Side-chain swaps in a minibinder against a bacterial winged helix-turn-helix protein

The target is a bacterial winged helix-turn-helix domain-containing protein: MQEKIGMTAGSIYNYLSAKGENTTTTLRKDLELDDPGLVTLGIGWLAREGKVQIRTKGKTTYVSLVQGH

The starting binder is a 76-residue minibinder: SSMTIEEVLDKLDDDLQEIVVMIMLKMDDDDMEEFFEFMEEAARRLETEDEDEVMEEIEDFLRSFLRRVERRNRSS

Computed backbone of the complex, before any changes:
């Protein structure tokens, strides 16, 4: 499990680095090589580690990199 | 082969997946142990039990767990 989450977290990090802030829905859709459930876990893992920040507006969840990572 | 936690999560609609993200962000280490133990057991139950029944229980767990974690964080 940890290796799978780590690989998917890397994909998420690279996507956000290239594209900037995005939604959890877009991340699950655009990271087609990664299982959507792993993307969900990867987002949470990065947020728990302080590598991404989460903000919500209505039902939409936004994810962005924390500066300095 | 055995069902995985990510496969259980893939059965959730988007609203429930967002709940999982918020739980992950807000839970402490004891919460994490409880969360993943539940999800591992849910994966095992989906192999042998009625899927609709198990998914309903998963939804109830996720919504209740988020409320509990949010309440605890507000009190801290």
């Amino acid at each position: 499990m940890q290796e799978k989450i780590g690989m998917t977290a890397g994909s998420i990090y690279n996507y956000l680095s290239a594209k900037g802030e995005n939604t959890t829905t877009t991340l699950r859709k655009d990271l087609e090589l990664d299982d959507p459930g792993l993307v969900t876990l990867g987002i949470g893992w990065l947020a728990r580690e302080g590598k991404v920040q989460i903000r919500t507006k209505g039902k939409t969840t936004y994810v962005s990199l924390v500066q300095g990572h | 082969s055995s069902m995985t936690i990510e496969e259980v999560l893939d059965k959730l609609d988007d609203d429930l997946q967002e709940i999982v993200v918020m739980i992950m962000l807000k839970m402490d280490d004891d919460d994490m142990e409880e969360f993943f133990e539940f999800m591992e057991e849910a994966a095992r139950r989906l192999e042998t039990e009625d899927e609709d029944e198990v998914m309903e229980e998963i939804e109830d767990f996720l919504r209740s767990f988020l409320r509990r974690v949010e309440r605890r964080n507000r009190s801290s």

The site centres on a helical stretch of the target from Pro36 to Arg48, where small Gly37, Gly44 and Ala47 lie among the bulkier Leu38, Leu41, Ile43 and Trp45. Charged target residues, including Lys4, Arg28, Asp35 and Lys59, border this largely nonpolar surface. All structures and binding effects here are model predictions, and experiments might show otherwise.

Each design makes one swap in the baseline, the best binder so far, which at first is the starting sequence.

Would Met24Leu be considered an affinity-maturing change?

Prediction: No, it erodes affinity severely. Met24, in the binder's second helix, lies against target Leu41, Gly44 and Trp45, and leucine loses touch with Trp45. Methionine's long, unbranched chain probably fits the space over the glycine better than a shorter, forked one.

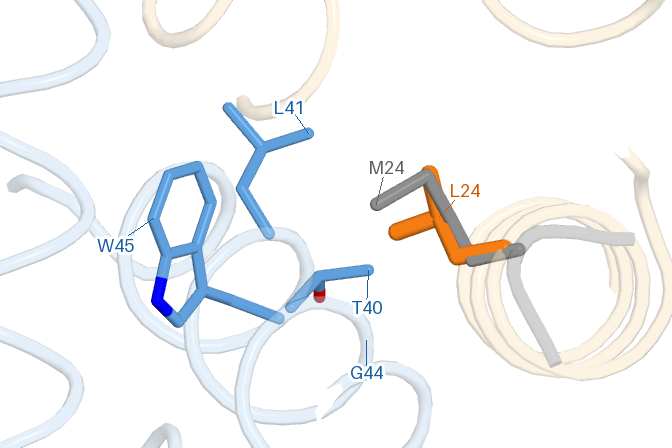
Met24Leu, with the old side chain in gray, the new one in orange, and target Thr40, Leu41, Gly44 and Trp45 in blue. Only one of the repeated predictions is pictured each time, with dashes for its possible hydrogen bonds; the text goes by what most predictions agree on, which may be fewer bonds.

Does Ile58Ala improve the binder's fit to the target?

Prediction: Yes, binding improves. Neither residue at this position in the fourth helix makes lasting contact with the target. Elsewhere, binder Phe36 meets target Met1, while binder Leu25 leaves target Ile54. The effect may come through how the binder's helices settle together, but the contacts do not explain it. Ile58Ala joins the baseline.

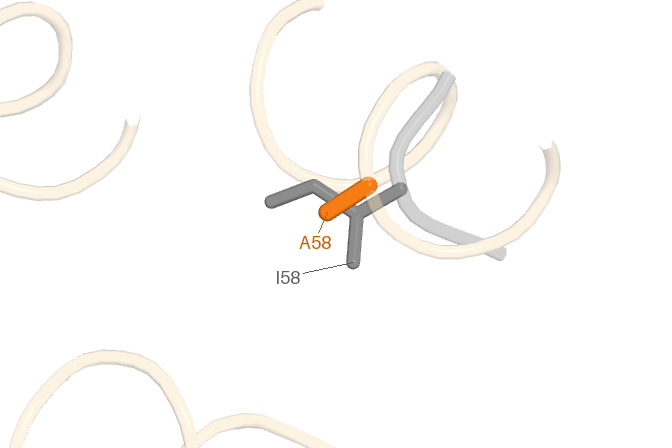
Ile58Ala, with no target residue near enough to draw.

Would you expect Glu6Gly to loosen the binder's hold?

Prediction: Yes, it loosens greatly. Glu6, in the first helix, forms a salt bridge with target Lys4 and rests against Asp35, Gly37 and Leu38, which glycine only grazes. New polar contacts appear elsewhere, but hydrogen bonds from binder Asp10 and Glu18 to target Gly37 and Thr24 disappear. Glycine likely costs both contact surface and helix stability.

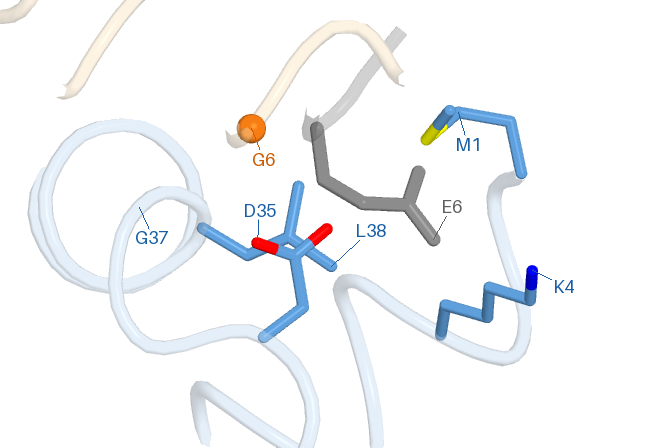
Glu6Gly beside target Lys4, Asp35, Gly37 and Leu38.

Does Asp10Lys improve this binder's affinity?

Prediction: No, affinity drops. Asp10, in the first helix, hydrogen-bonds to the backbone of target Gly37 while sitting near the like-charged Asp35. Lysine forms a salt bridge with target Asp35 and touches Pro36, but gives up the hydrogen bond. That bond seems to be worth more than the new charge pair.

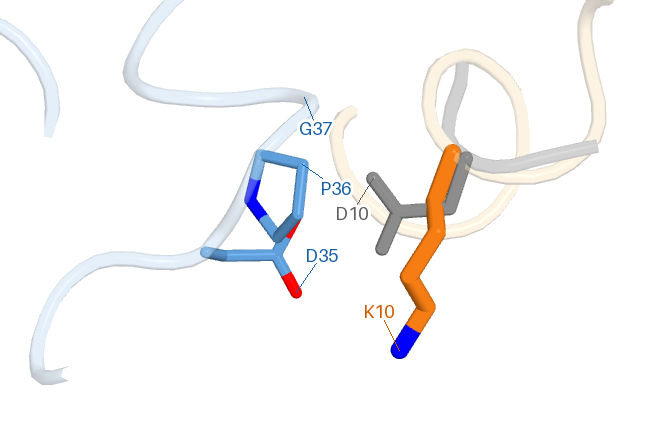
Asp10Lys beside target Asp35, Pro36 and Gly37.

Is binding gained or reduced with Asp15Leu?

Prediction: Reduced. In the baseline, Asp15 of the second helix pairs with target Lys59. Leucine finds no stable partner, and binder Val21 also loses target Thr40. A nonpolar side chain apparently offers nothing here to replace the salt bridge.

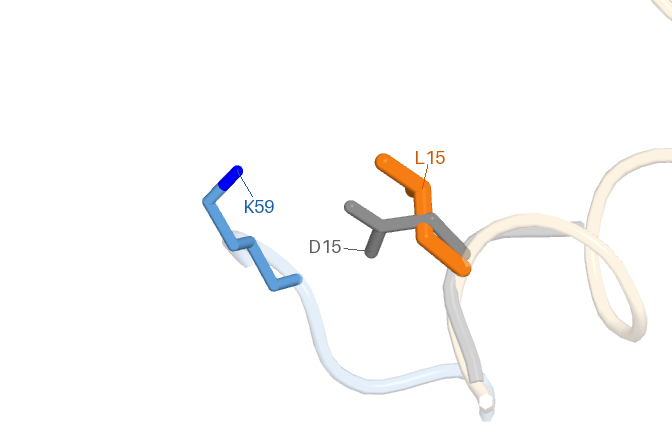
Asp15Leu beside target Lys59.

Which direction does affinity move with Asp28Met?

Prediction: Downward. This binder loop position only brushes target Arg48 with either side chain. Farther away, binder Phe36 loses target Met1, and binder Glu6 approaches the negative charge of target Asp35. The local contacts give no explanation, though aspartate may help shape the loop.

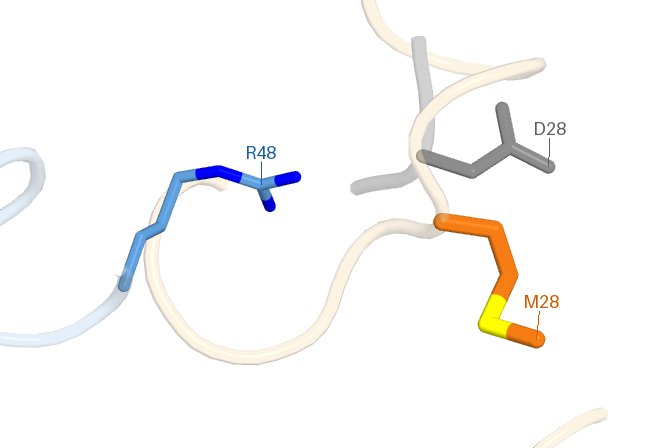
Asp28Met near target Arg48.

Would Met24Pro count as an affinity-maturing swap?

Prediction: No, it erodes affinity drastically. Where methionine nestles against target Leu41, Gly44 and Trp45, the proline design cannot be placed reliably on the target. Proline lacks the backbone amide hydrogen that a helix uses, so it probably distorts the second helix as well as removing methionine's reach.

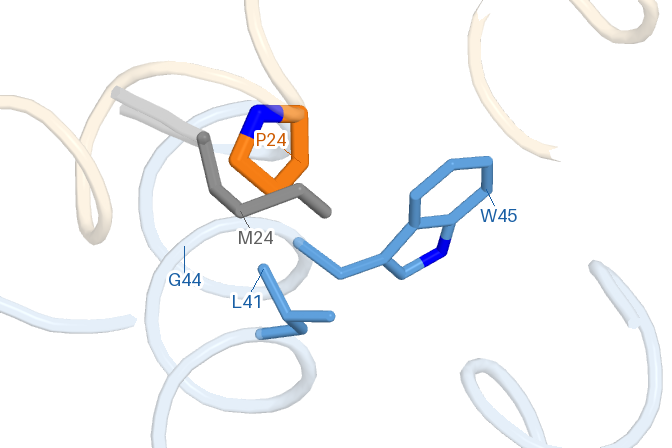
Met24Pro with target Leu41, Gly44 and Trp45.

Does Glu6Met improve complementarity at the interface?

Prediction: No, binding worsens sharply. Methionine keeps target Leu38 and reaches Met1, but abandons Lys4, Asp35 and Gly37. Binder Met32 and Phe36 also lose target Trp45 and Met1, respectively. Taken with the glycine design, this suggests that bulk alone cannot replace an acidic side chain at this partly polar edge.

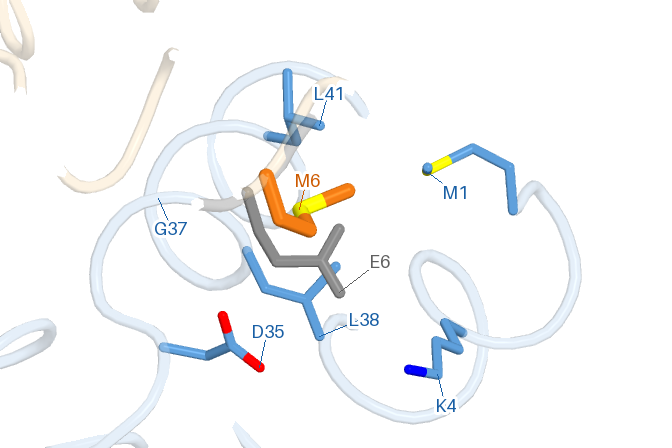
Glu6Met among target Met1, Lys4, Asp35, Gly37 and Leu38.

Would you expect Met27Ala to loosen the hold on the target?

Prediction: No, it tightens it. This binder loop residue hydrogen-bonds to target Arg48 through its backbone, which alanine does too. Around it, binder Met24 gains contact with target Arg48, binder Asp14 bridges to target Arg28, and binder Val21 shifts from target Thr40 to Ile43. Binder Leu25 and Met32 lose target Ala47 and Trp45. A smaller side chain may let the second helix seat better. Met27Ala joins Ile58Ala in the baseline.

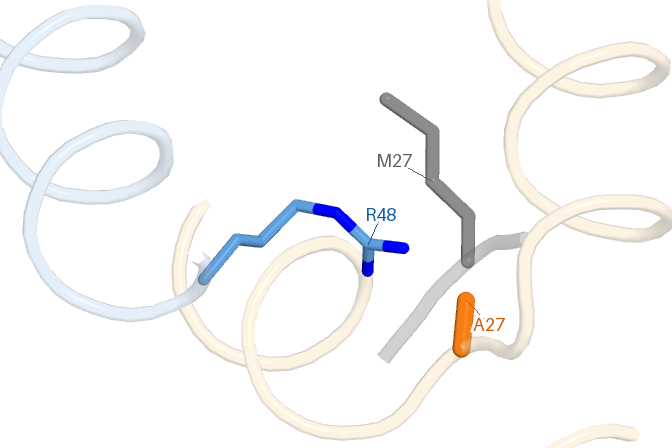
Met27Ala beside target Arg48.

Can you tell whether Ile5Leu improves affinity?

Prediction: No, affinity drops. Ile5, in the first helix, touches target Met1. Leucine keeps that contact and adds target Leu41, but neighbouring binder Glu6 loses target Gly37. The added hydrophobic contact may come at the price of nudging the helix out of position.

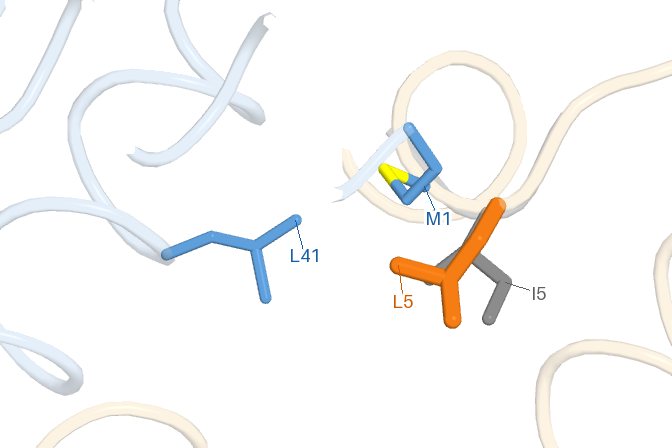
Ile5Leu beside target Met1 and Leu41.

Is binding gained or reduced with Ala27Gly?

Prediction: Neither; it is about the same. Glycine preserves the loop's backbone hydrogen bond to target Arg48, consistent with a position that works through its main chain. The baseline keeps alanine.

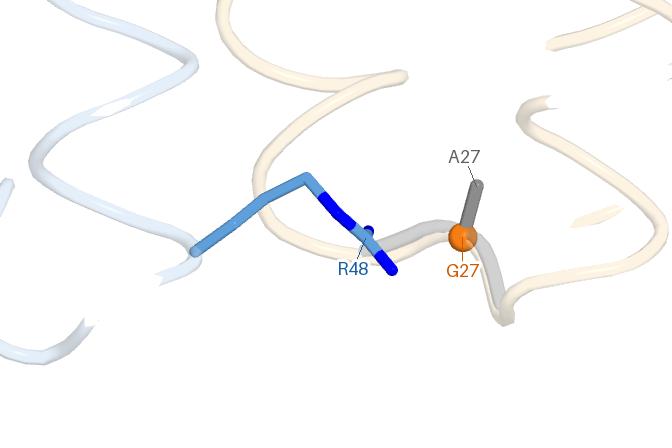
Ala27Gly beside target Arg48.

Which way does affinity move with Glu18Gln?

Prediction: Downward. Glu18, in the second helix, forms a salt bridge with target Arg28 and hydrogen-bonds to Thr24 and Thr61. Glutamine retains target Thr61 but leaves Thr24 and Arg28 for Thr56 and the backbone of Gly58. Because the two side chains are nearly the same size, the negative charge is probably what anchors this position.

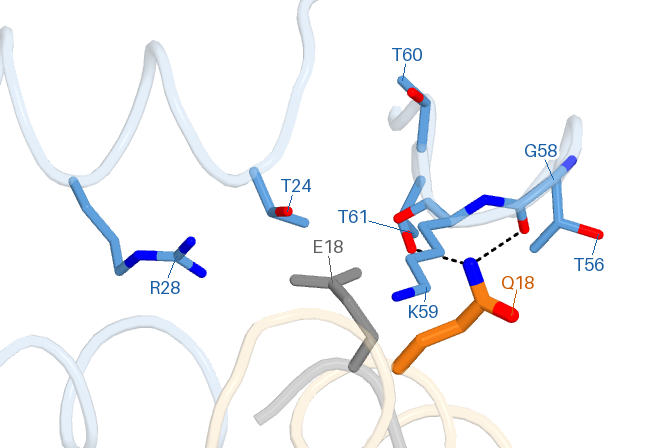
Glu18Gln among target Thr24, Arg28, Thr56, Gly58 and Thr61.

Would Glu18Asp be considered an affinity-maturing change?

Prediction: Yes, it matures affinity. Aspartate keeps the links to target Thr24, Arg28 and Thr61 with a shorter chain. Binder Leu9, Val21 and Leu25 also gain contact with target Thr40, Ile54 and Ala47, respectively. The shorter tether may draw the nonpolar surfaces together while having less flexibility to lose on binding. Glu18Asp is carried into the baseline.

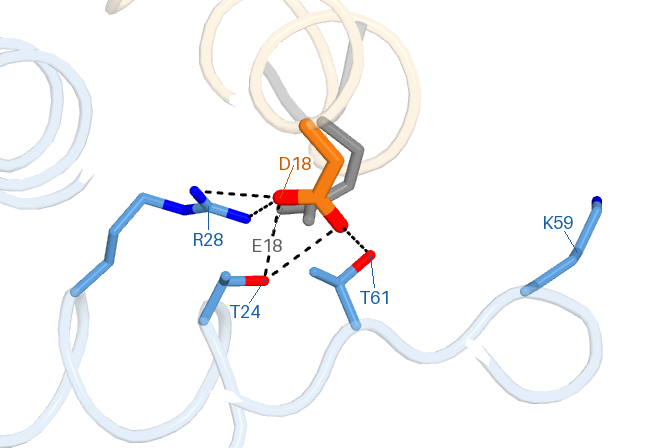
Glu18Asp among target Thr24, Arg28, Lys59 and Thr61.

Does Leu25Ile improve complementarity with the target?

Prediction: No, binding is essentially unchanged. Both isomers reach from the second helix to target Ala47 and Ile54, although binder Leu9 loses target Thr40. This nonpolar patch seems to accept either branching pattern. Leucine stays.

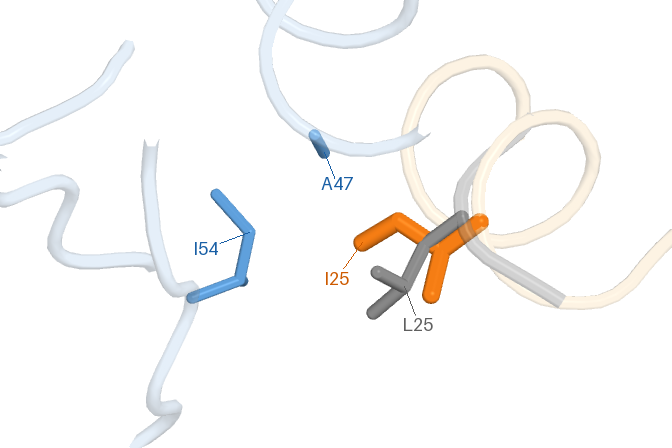
Leu25Ile beside target Ala47 and Ile54.

Would you expect Asp10Thr to loosen the binder's hold?

Prediction: No, the hold is much the same. Threonine keeps the hydrogen bond to the backbone of target Gly37, touches Pro36 and removes the like charge near Asp35. Set beside the lysine design, this suggests that the hydrogen bond matters more than the charge. The baseline retains aspartate.

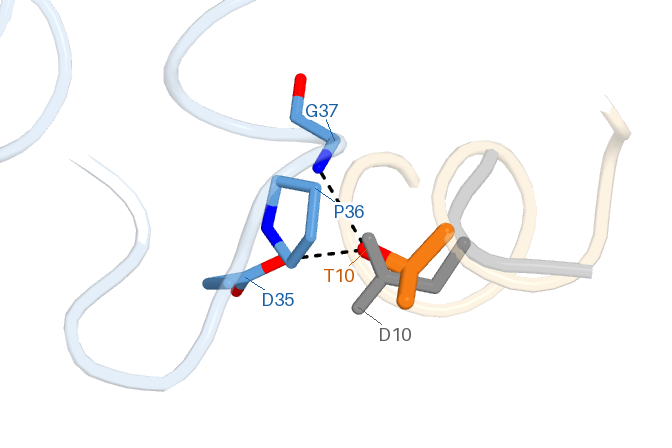
Asp10Thr beside target Asp35, Pro36 and Gly37.

Does Glu6Asp improve affinity for the target?

Prediction: No, affinity is roughly steady. Aspartate still meets target Asp35 and Leu38 and adds Met1, but it loses Gly37 and the Lys4 salt bridge and brings its charge close to Asp35. Binder Thr4 and Asp10 pick up target Met1 and Pro36, perhaps compensating. The salt bridge itself thus appears dispensable when an acidic residue fills the position. Glutamate stays.

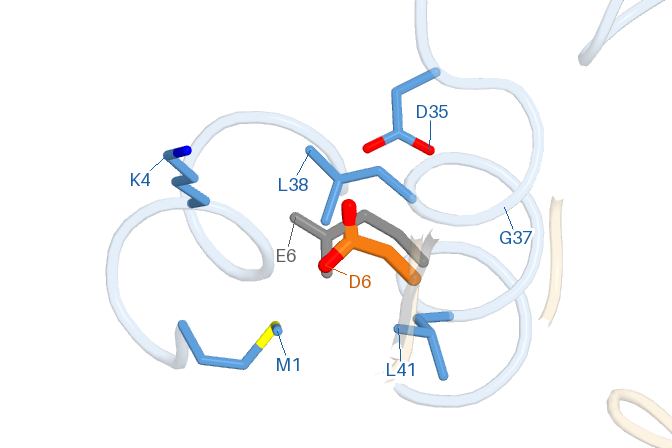
Glu6Asp among target Met1, Lys4, Asp35, Gly37 and Leu38.

Is binding gained or reduced with Phe36Tyr?

Prediction: Neither; it hardly changes. In this baseline, Phe36 of the third helix only skims target Leu41, and tyrosine makes no persistent contact. There seems to be little at stake for the added hydroxyl to alter, and the swap is not kept.

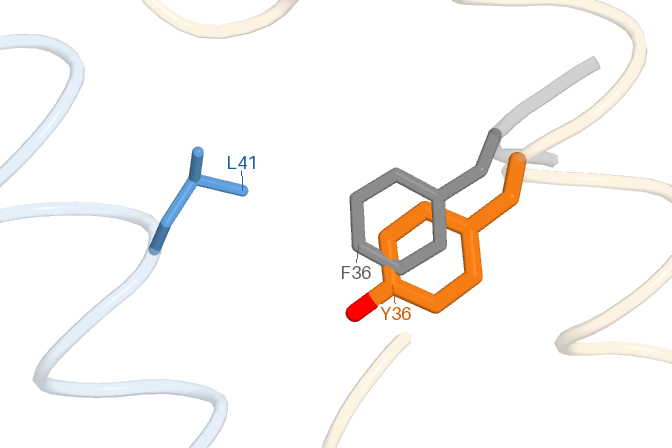
Phe36Tyr near target Leu41.

Which direction does affinity move with Asp14Glu?

Prediction: Nowhere much; it stays put. Either acid at this second-helix position hydrogen-bonds to target Thr25 and pairs with Arg28. Glutamate also leans against Thr25, so the extra length appears to be accommodated without benefit. Aspartate stays.

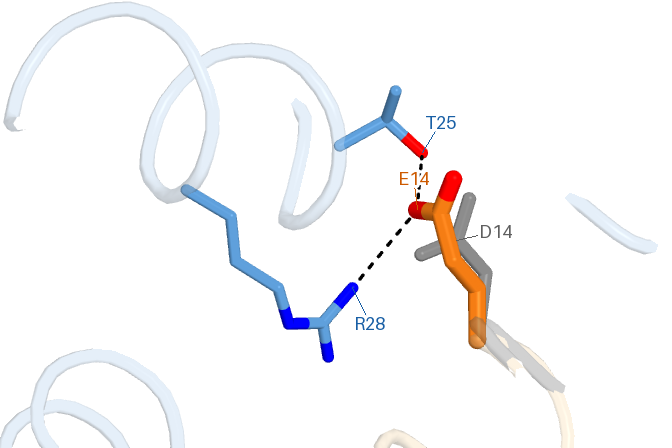
Asp14Glu beside target Thr25 and Arg28.

The best design overall combines Glu18Asp, Met27Ala and Ile58Ala, and is predicted to bind far better than the start, with a confidently modelled interface. Its sequence is: SSMTIEEVLDKLDDDLQDIVVMIMLKADDDDMEEFFEFMEEAARRLETEDEDEVMEEAEDFLRSFLRRVERRNRSS

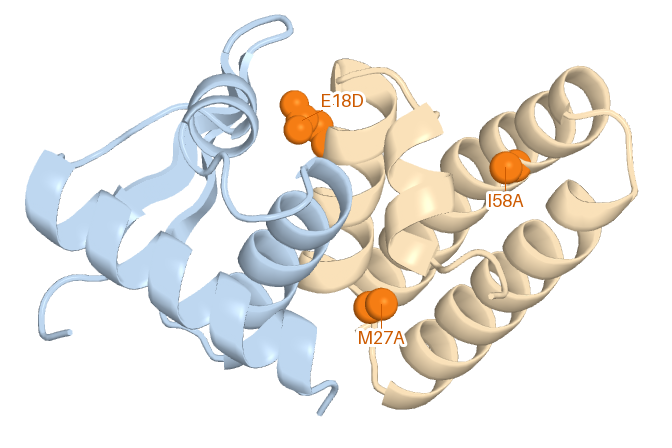
The final complex, with the target in pale blue, the binder in pale orange and the side chains changed by Glu18Asp, Met27Ala and Ile58Ala as orange spheres.

The predictions favor a binder that covers the target's central helix with nonpolar side chains and meets its basic rim with acids. At the centre, binder position 24 does best with methionine over target Leu41, Gly44 and Trp45, while position 25 accepts leucine or isoleucine. Binder Leu9, Val20, Val21 and Met32 extend the modelled contact surface, and Gln17 and Asp29 add polar links, though none of these is varied here.

Around the rim, the predictions favor acids at binder position 18, preferably aspartate, for target Thr24, Arg28 and Thr61, and at position 15 for target Lys59. Either acid serves at binder positions 6 and 14, and position 10 calls for a side chain that can hydrogen-bond to the backbone of target Gly37. Small residues are favored at binder position 27, and alanine over isoleucine at 58, probably for indirect reasons.

The binder swaps predicted to hurt most are leucine or proline at 24 and glycine or methionine at 6. Leucine at 5 or 15, lysine at 10, glutamine at 18 and methionine at 28 are also disfavored. A new contact or charge pair is no assurance of better predicted binding when an existing interaction is lost with it.